Biochemist: The starting design is a nanobody against bacterial Mini-ribonuclease 3, with each chain numbered sequentially.

Target: MEKEVDVALMSPLSLAYLGDALLEIYVRERVVMSGPYRIDVLHKKAVAYVNAYTQGQFYNRIEDRLTEEEVDVLKRGRNQKKKIPRNADMNAYRKSTGVEALFGYLYLMKREERLKELLSDFFRMVEGS

Nanobody: QVQLVESGGGLVRTGGSLRLSCAASGSIFGGDLRKWYRQAPGLQREWIATIFGKNIADYASSVEGRFTGSRENEETVYLYLNNLEPEDTAVYYCEVEEIFEGRYYWGQGTQVTVSS

Predicted structure:
Amino acid sequence: MEKEVDVALMSPLSLAYLGDALLEIYVRERVVMSGPYRIDVLHKKAVAYVNAYTQGQFYNRIEDRLTEEEVDVLKRGRNQKKKIPRNADMNAYRKSTGVEALFGYLYLMKREERLKELLSDFFRMVEGS
Amino acid sequence: QVQLVESGGGLVRTGGSLRLSCAASGSIFGGDLRKWYRQAPGLQREWIATIFGKNIADYASSVEGRFTGSRENEETVYLYLNNLEPEDTAVYYCEVEEIFEGRYYWGQGTQVTVSS
Repeated sequence: MEKEVDVALMSPLSLAYLGDALLEIYVRERVVMSGPYRIDVLHKKAVAYVNAYTQGQFYNRIEDRLTEEEVDVLKRGRNQKKKIPRNADMNAYRKSTGVEALFGYLYLMKREERLKELLSDFFRMVEGS
Repeated sequence: QVQLVESGGGLVRTGGSLRLSCAASGSIFGGDLRKWYRQAPGLQREWIATIFGKNIADYASSVEGRFTGSRENEETVYLYLNNLEPEDTAVYYCEVEEIFEGRYYWGQGTQVTVSS
């Protein structure tokens, strides 16, 4: 009974709010598992993944490979009016919000395999694979 | 399930070189981490490299500059051991870690012996 909320109708900013945390957790797991790095090195590695410019690049990488449903979520997240950090690239920041909204959406829709596919592709992009 | 086979070890003189191979069979998700470890007699297992992409890897300081890792494809990675020293004598292990599934696999190892 508690799953009557229609995720497809959820605010894209709420989806991105969740997706931001999801991306952070998965990235931190990735860098922690990559090697026995000191904590300052772990922080620097994680920042290389979770920043607006990098996430904006991922947006460009995947846009043409998404389903219509996924593209809708991605673009609605990008199009949200949101306060932009001082000196931030507006296009990168908007695109990063779209990526976060997509991750939050897939998570809430319980599309675990699809989420893993996109996360793996994200890691490949950042890591030069 | 994933099966791993390391190969390419052997006996070599100081200053020599070897190429180790790690071949994984089975389903490998693209996010898998591929690592090399080694264990010398009486010592704890030592991480030596993590292979990310074709020419992208991180190395332990003890082998950086002498060892080079590469990925041929999703199944196979190499570790090129150059300018070998007696202290490099160890069993070398390959590991595949499936971060999303919480599983990891090890091979049986390949012996590298460096003589004076």

How does it sit?

Structural biologist: Every structure and binding effect I describe is computed, with none measured in a laboratory. The nanobody covers a mostly helical surface. In CDR3, Ile99 lies against target Glu29, Arg30 and Met33, and Phe100 against target Tyr26, Lys116, Leu119 and Phe123. CDR1 also meets target Arg30, framework Trp47 rests on target Pro36, and Asp58 of CDR2 engages target Tyr37 and Lys45.

Biochemist: Each round modifies the incumbent, the best binder so far. Is binding diminished in the Glu97→Tyr variant?

Structural biologist: No; it is predicted to be enhanced. This CDR3 glutamate only rests against target Met33. Tyrosine keeps that contact, lies against target Glu29 and hydrogen-bonds to it. A neutral donor probably suits that acidic neighbor better than another acid does. Although binder Glu74 loses its salt bridge to target Arg124, Tyr97 carries forward.

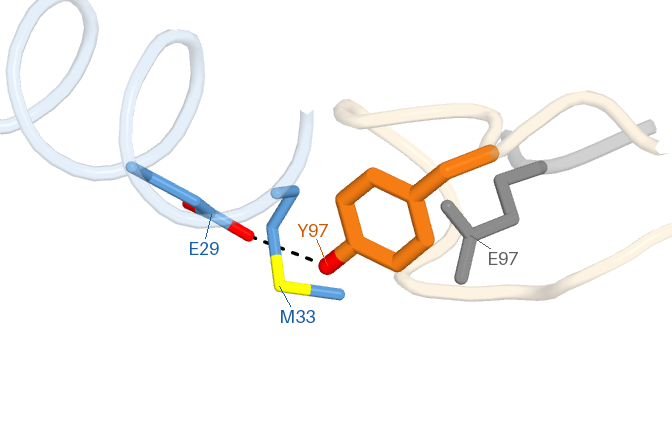
Glu97→Tyr beside target Glu29 and Met33, with the old side chain gray, the new one orange and target residues blue. Here and below, any dashes link polar atoms that lie close in one sampled model; the discussion ignores those that don't recur across predictions.

Biochemist: Does Phe52→Asp raise, lower or preserve binding?

Structural biologist: It raises predicted binding. In CDR2, phenylalanine only brushes target Tyr37, Lys45, Glu127 and Ser129, and aspartate just grazes Glu127. Meanwhile binder Lys54 gains a hydrogen bond to the backbone of target Val126. Removing an underused ring may let the loop settle. Asp52 joins the incumbent.

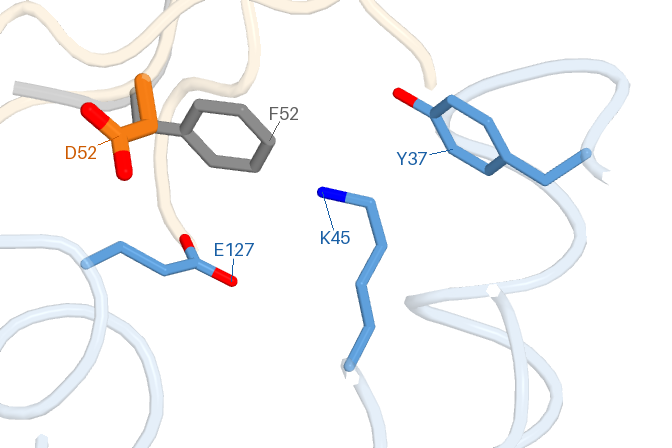
Phe52→Asp with target Tyr37, Lys45 and Glu127.

Biochemist: What's the effect of Thr50→Leu?

Structural biologist: Negative, by prediction. This CDR2 threonine hydrogen-bonds to the backbone of target Ser34. Leucine still touches that serine but has no hydroxyl, and a new bond from binder Trp47 to the same backbone apparently fails to compensate. Thr50 stays.

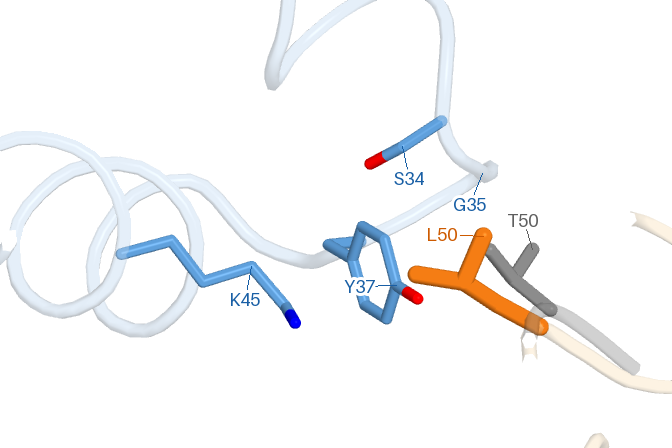
Thr50→Leu with target Ser34, Gly35, Tyr37 and Lys45.

Biochemist: Does the variant with Asp52→Thr and Tyr97→Arg hold on more tightly?

Structural biologist: Seemingly not; its predicted grip loosens greatly, and it cannot be placed reliably. Losing the tyrosine's fit against target Glu29 and Met33 is a plausible cause, since binder Asp52 hardly touches anything, but the substitutions aren't separated. Neither is kept.

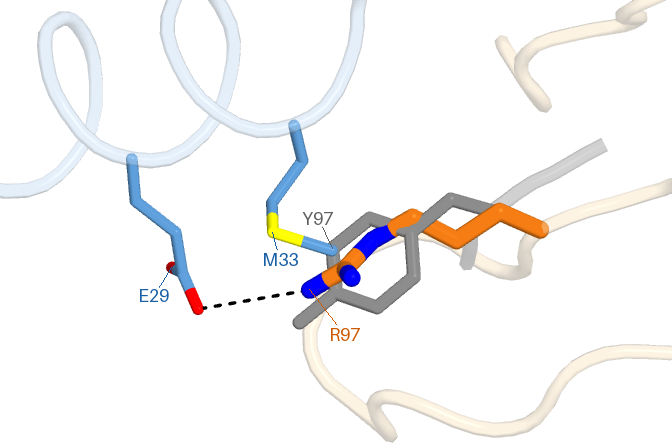
Tyr97→Arg with target Glu29 and Met33.

Biochemist: Is binding diminished with Gly31→Ser and Ile99→Ala?

Structural biologist: Yes, sharply in the prediction, with no dependable binding arrangement. In the incumbent, Gly31 of CDR1 skims the surface, while Ile99 nestles among target Tyr26, Glu29, Arg30 and Phe123. Alanine could leave a hollow, or serine could crowd CDR1. The incumbent stands.

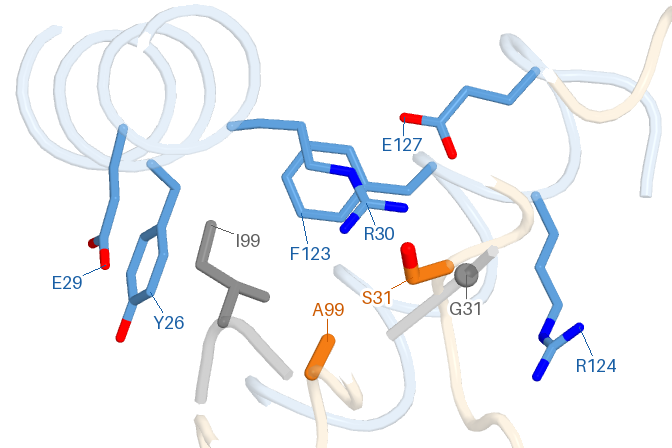
Ile99→Ala and Gly31→Ser, overlaid on the incumbent's pose, with target Tyr26, Glu29, Arg30, Phe123, Arg124 and Glu127.

Biochemist: Tell me whether Asp58→Ser with Phe100→Val raises, lowers or preserves binding.

Structural biologist: The pair lowers computed binding greatly and leaves the pose uncertain. Serine cannot reproduce the aspartate's salt bridge to target Lys45, and valine lacks the ring's reach across target Tyr26, Lys116 and Leu119. Either loss could matter, and both substitutions are dropped.

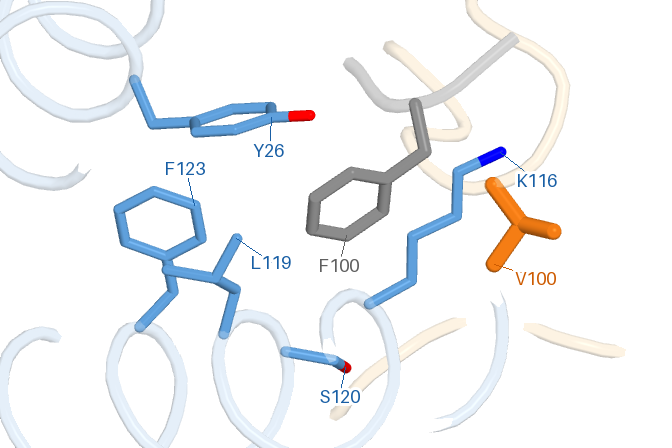
Phe100→Val, overlaid on the incumbent's pose, with target Tyr26, Lys116, Leu119, Ser120 and Phe123.

Biochemist: What's the effect of Ile56→Asn with Gly102→Arg?

Structural biologist: Positive, as modelled. Binder position 56, in CDR2, has no consistent target contact before or after. Neither does Gly102 in CDR3, but arginine there forms a salt bridge with target Glu29. That charge pairing is a plausible explanation, though no variant isolates it. Both substitutions enter the incumbent.

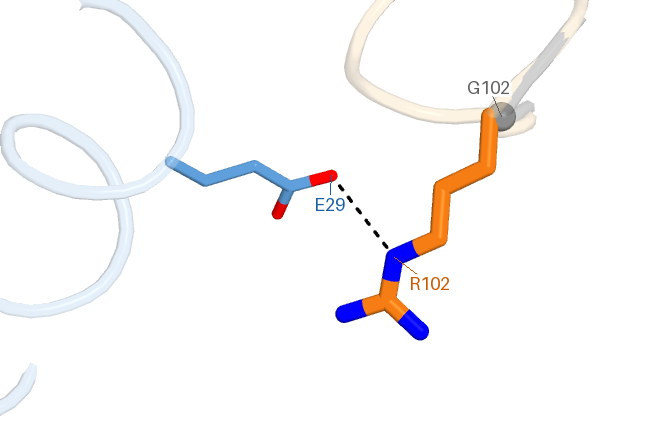
Gly102→Arg with target Glu29.

Biochemist: Does the Ile99→Asn variant hold the target more tightly?

Structural biologist: Seemingly not; its modelled grip is far looser. Asparagine retains target Arg30 but gives up the isoleucine's contacts with Tyr26, Glu29 and Phe123. A polar amide is probably a poor match for those aromatic rings, despite its similar size. Ile99 remains.

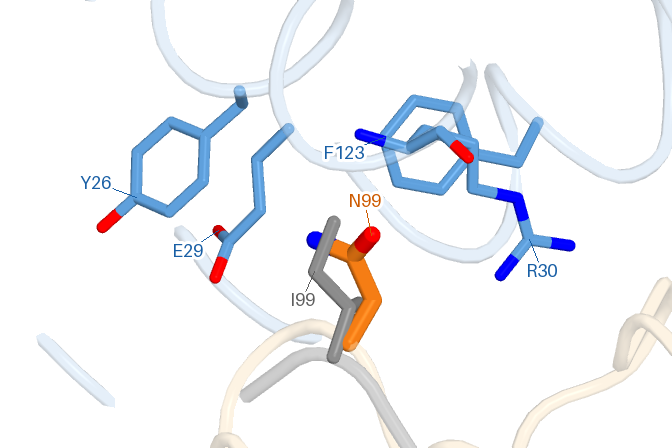
Ile99→Asn with target Tyr26, Glu29, Arg30 and Phe123.

Biochemist: Is binding diminished with Gly30→Tyr and Phe100→Tyr?

Structural biologist: Yes, predicted binding falls steeply. The backbone of Gly30, in CDR1, hydrogen-bonds to target Arg30 and Ser120, whereas tyrosine merely brushes Ser120. At binder position 100, tyrosine keeps target Lys116 but loses Tyr26, Leu119 and Ser120. Both sites deteriorate, so I can't apportion blame. The incumbent is unchanged.

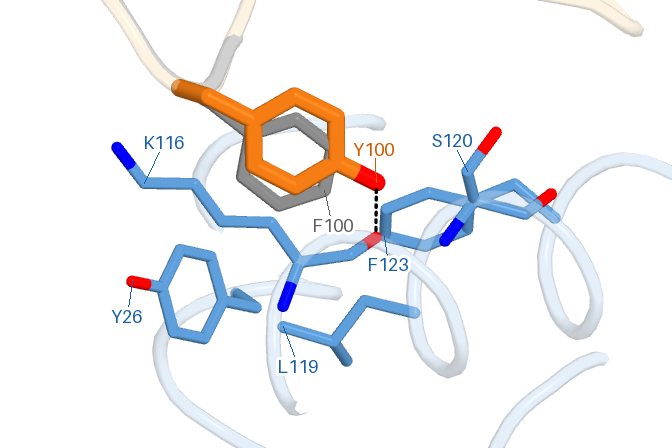
Phe100→Tyr with target Tyr26, Lys116, Leu119, Ser120 and Phe123.

Biochemist: Does Asp52→Gly raise, lower or preserve binding?

Structural biologist: It roughly preserves predicted binding. Either residue only grazes target Glu127. Binder Lys54 loses its bonds to target Val126 and Glu127, while binder Asn56 gains one to the Glu127 backbone. The aspartate's charge therefore seems dispensable, but with no clear gain, Asp52 stays.

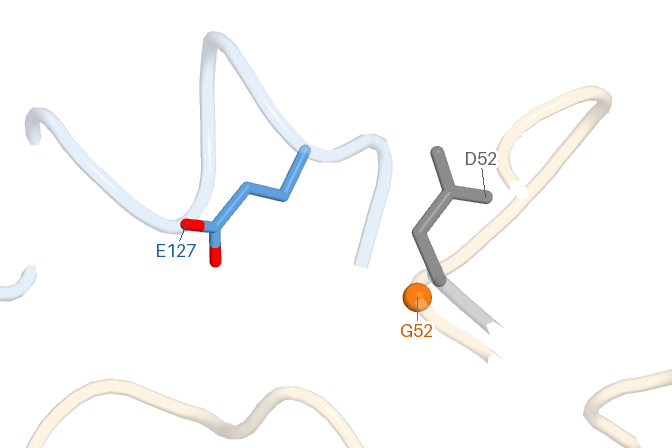
Asp52→Gly with target Glu127.

Biochemist: And the effect of Asp52→Lys?

Structural biologist: Negative, and strongly so in the prediction. Lysine makes fuller contact with target Glu127 but brings its positive charge near target Lys45. In CDR1, Ile28 and Gly30 lose backbone hydrogen bonds to target Arg124 and Arg30, respectively. Repulsion and added bulk may both contribute. It is not kept.

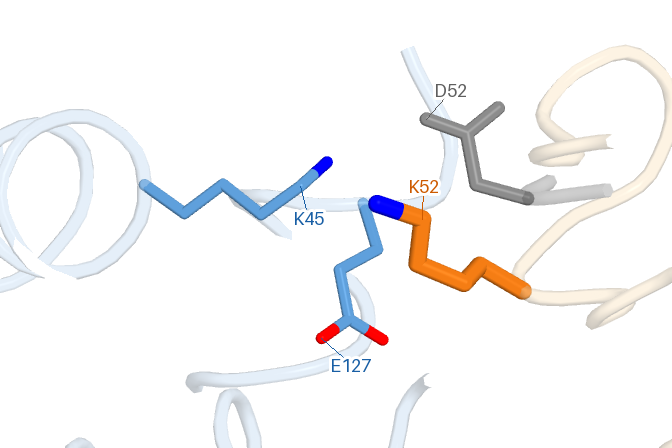
Asp52→Lys with target Lys45 and Glu127.

Biochemist: Does the Asp58→Pro variant hold on more tightly?

Structural biologist: Seemingly not; its computed grip weakens greatly. Proline still leans on target Tyr37, but the hydrogen bond to it and the salt bridge to target Lys45 disappear, as do some CDR1 backbone bonds. This patch appears to want the carboxylate, though proline may also distort the backbone. Asp58 is retained.

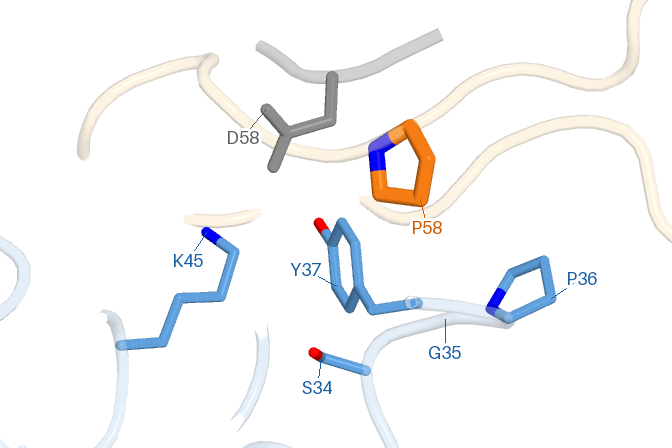
Asp58→Pro with target Pro36, Tyr37 and Lys45.

Biochemist: Is binding diminished in the Asp52→Tyr variant?

Structural biologist: Yes, it is predicted to be. Unlike aspartate, tyrosine hydrogen-bonds to target Ser34 and presses against both it and Glu127. However, binder Ile28, Phe29 and Leu33 all lose contacts. As with phenylalanine and lysine, bulk here seems to compromise the fit elsewhere. The incumbent keeps aspartate.

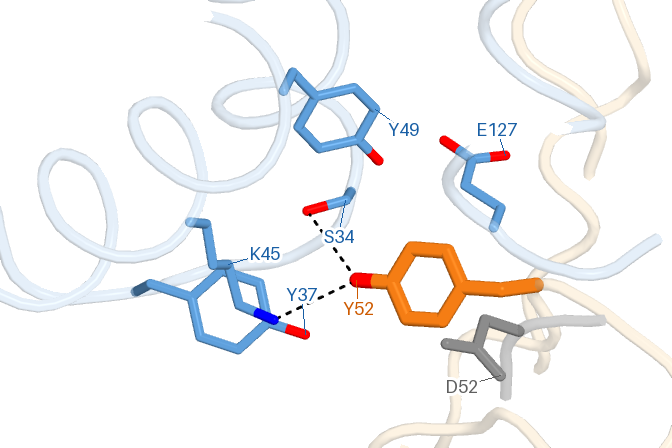
Asp52→Tyr with target Ser34, Tyr37, Lys45, Tyr49 and Glu127.

Biochemist: Tell me whether Lys54→Tyr raises, lowers or preserves binding.

Structural biologist: It preserves modelled binding, more or less. This CDR2 lysine bonds to the backbone of target Val126 and Glu127, while tyrosine bonds to that of Met125 instead. Both lie against target Glu127 and Gly128, suggesting that this helix end accepts different side chains able to cover it and donate a hydrogen bond. Lys54 stays.

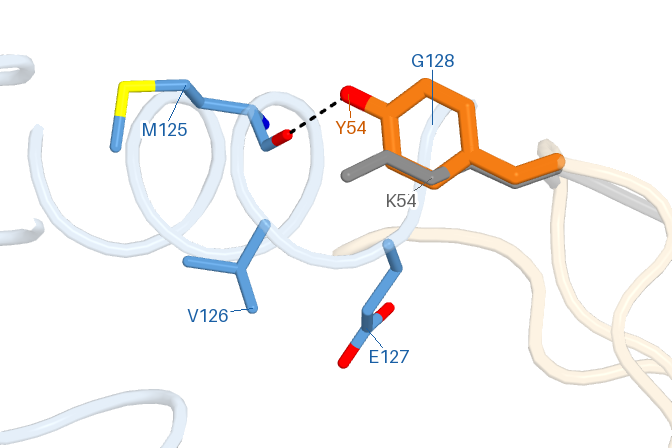
Lys54→Tyr with target Met125, Val126, Glu127 and Gly128.

Biochemist: What's the effect of Leu33→Lys with Ile99→Phe, briefly?

Structural biologist: Very negative, by prediction. In CDR1, lysine keeps leucine's contacts with target Arg30 and Glu127, adding a salt bridge to Glu127 and a hydrogen bond to target Tyr49. Phenylalanine touches the same residues as isoleucine, but neighboring binder Phe100 loses target Tyr26 and Ser120. Crowding in CDR3 or the cost of burying a charge might outweigh the new bonds. Neither substitution is adopted.

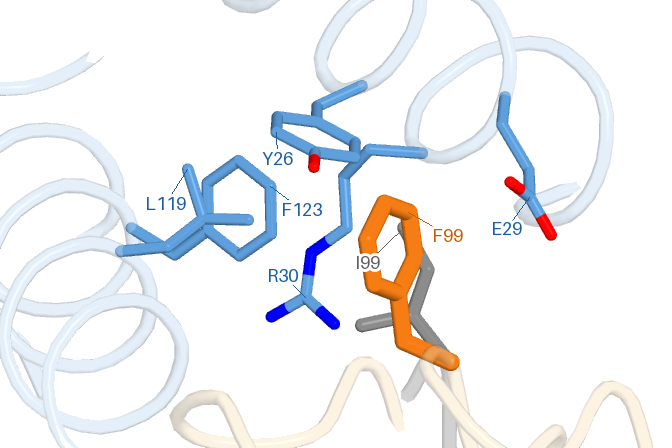
Ile99→Phe with target Tyr26, Glu29, Arg30, Leu119 and Phe123.

Biochemist: Does the Phe100→His variant hold on more tightly?

Structural biologist: Seemingly not; its predicted grip loosens. Histidine keeps target Lys116 but lets go of Tyr26, Leu119 and Ser120. Its smaller, more polar ring probably covers this largely nonpolar patch less well. Phe100 remains.

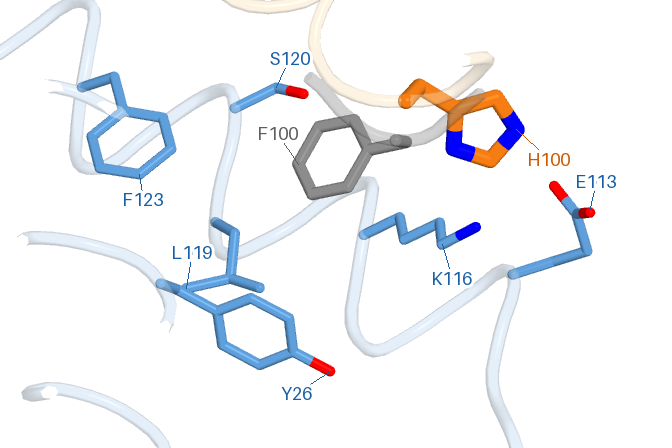
Phe100→His with target Tyr26, Lys116, Leu119, Ser120 and Phe123.

Biochemist: Is binding diminished in the Gly53→Asp variant?

Structural biologist: Yes, greatly, as computed. This CDR2 glycine hydrogen-bonds to target Glu127, backbone to backbone. Aspartate only skims target Arg124 and Glu127, and binder Lys54 loses its bond to target Val126. A side chain, especially an acid near a glutamate, may prevent the close approach. Gly53 stays.

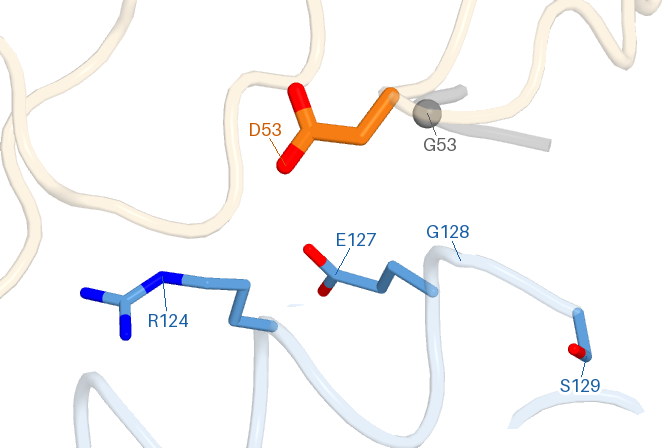
Gly53→Asp with target Arg124, Glu127, Gly128 and Ser129.

Biochemist: Which design is best overall?

Structural biologist: The incumbent carrying Phe52→Asp, Ile56→Asn, Glu97→Tyr and Gly102→Arg. It is predicted to bind far better than the starting design, and its interface is modelled with confidence.

Its sequence: QVQLVESGGGLVRTGGSLRLSCAASGSIFGGDLRKWYRQAPGLQREWIATIDGKNNADYASSVEGRFTGSRENEETVYLYLNNLEPEDTAVYYCEVYEIFERRYYWGQGTQVTVSS

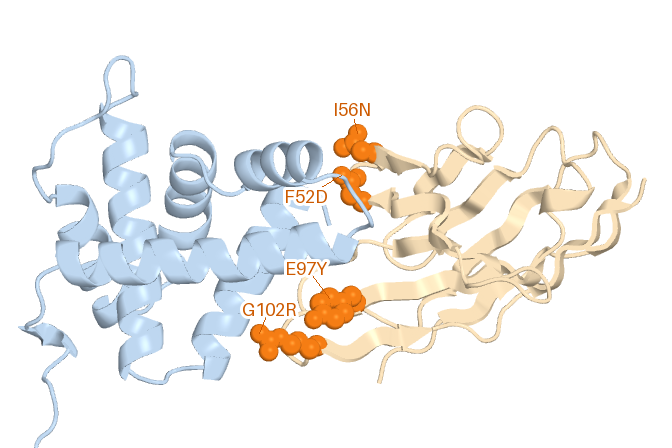
The whole final complex, with the target pale blue, the binder pale orange and the side chains that differ from the start as orange spheres.

Biochemist: What does this target want from a binder?

Structural biologist: The predictions favor a nonpolar core in CDR3, with Ile99 against target Tyr26 and Phe123, and Phe100 against target Tyr26, Lys116 and Leu119. Beside it, they favor partners for target Glu29: an aromatic hydrogen-bond donor at binder 97 and probably a positive charge at binder 102. In CDR2, they favor Thr50's hydroxyl for the backbone of target Ser34, and Asp58's carboxylate for target Tyr37 and Lys45.

They also favor room for backbones to meet, with glycine at binder 53, possibly also at 30, and a small residue such as aspartate or glycine at 52. Binder 54 is more forgiving, accepting lysine or tyrosine. On the binder, they argue against polar replacements at 99 or 100, leucine at 50, proline at 58, an acid at 53, and bulk or positive charge at 52, where extra local contacts can come at the expense of those made by CDR1.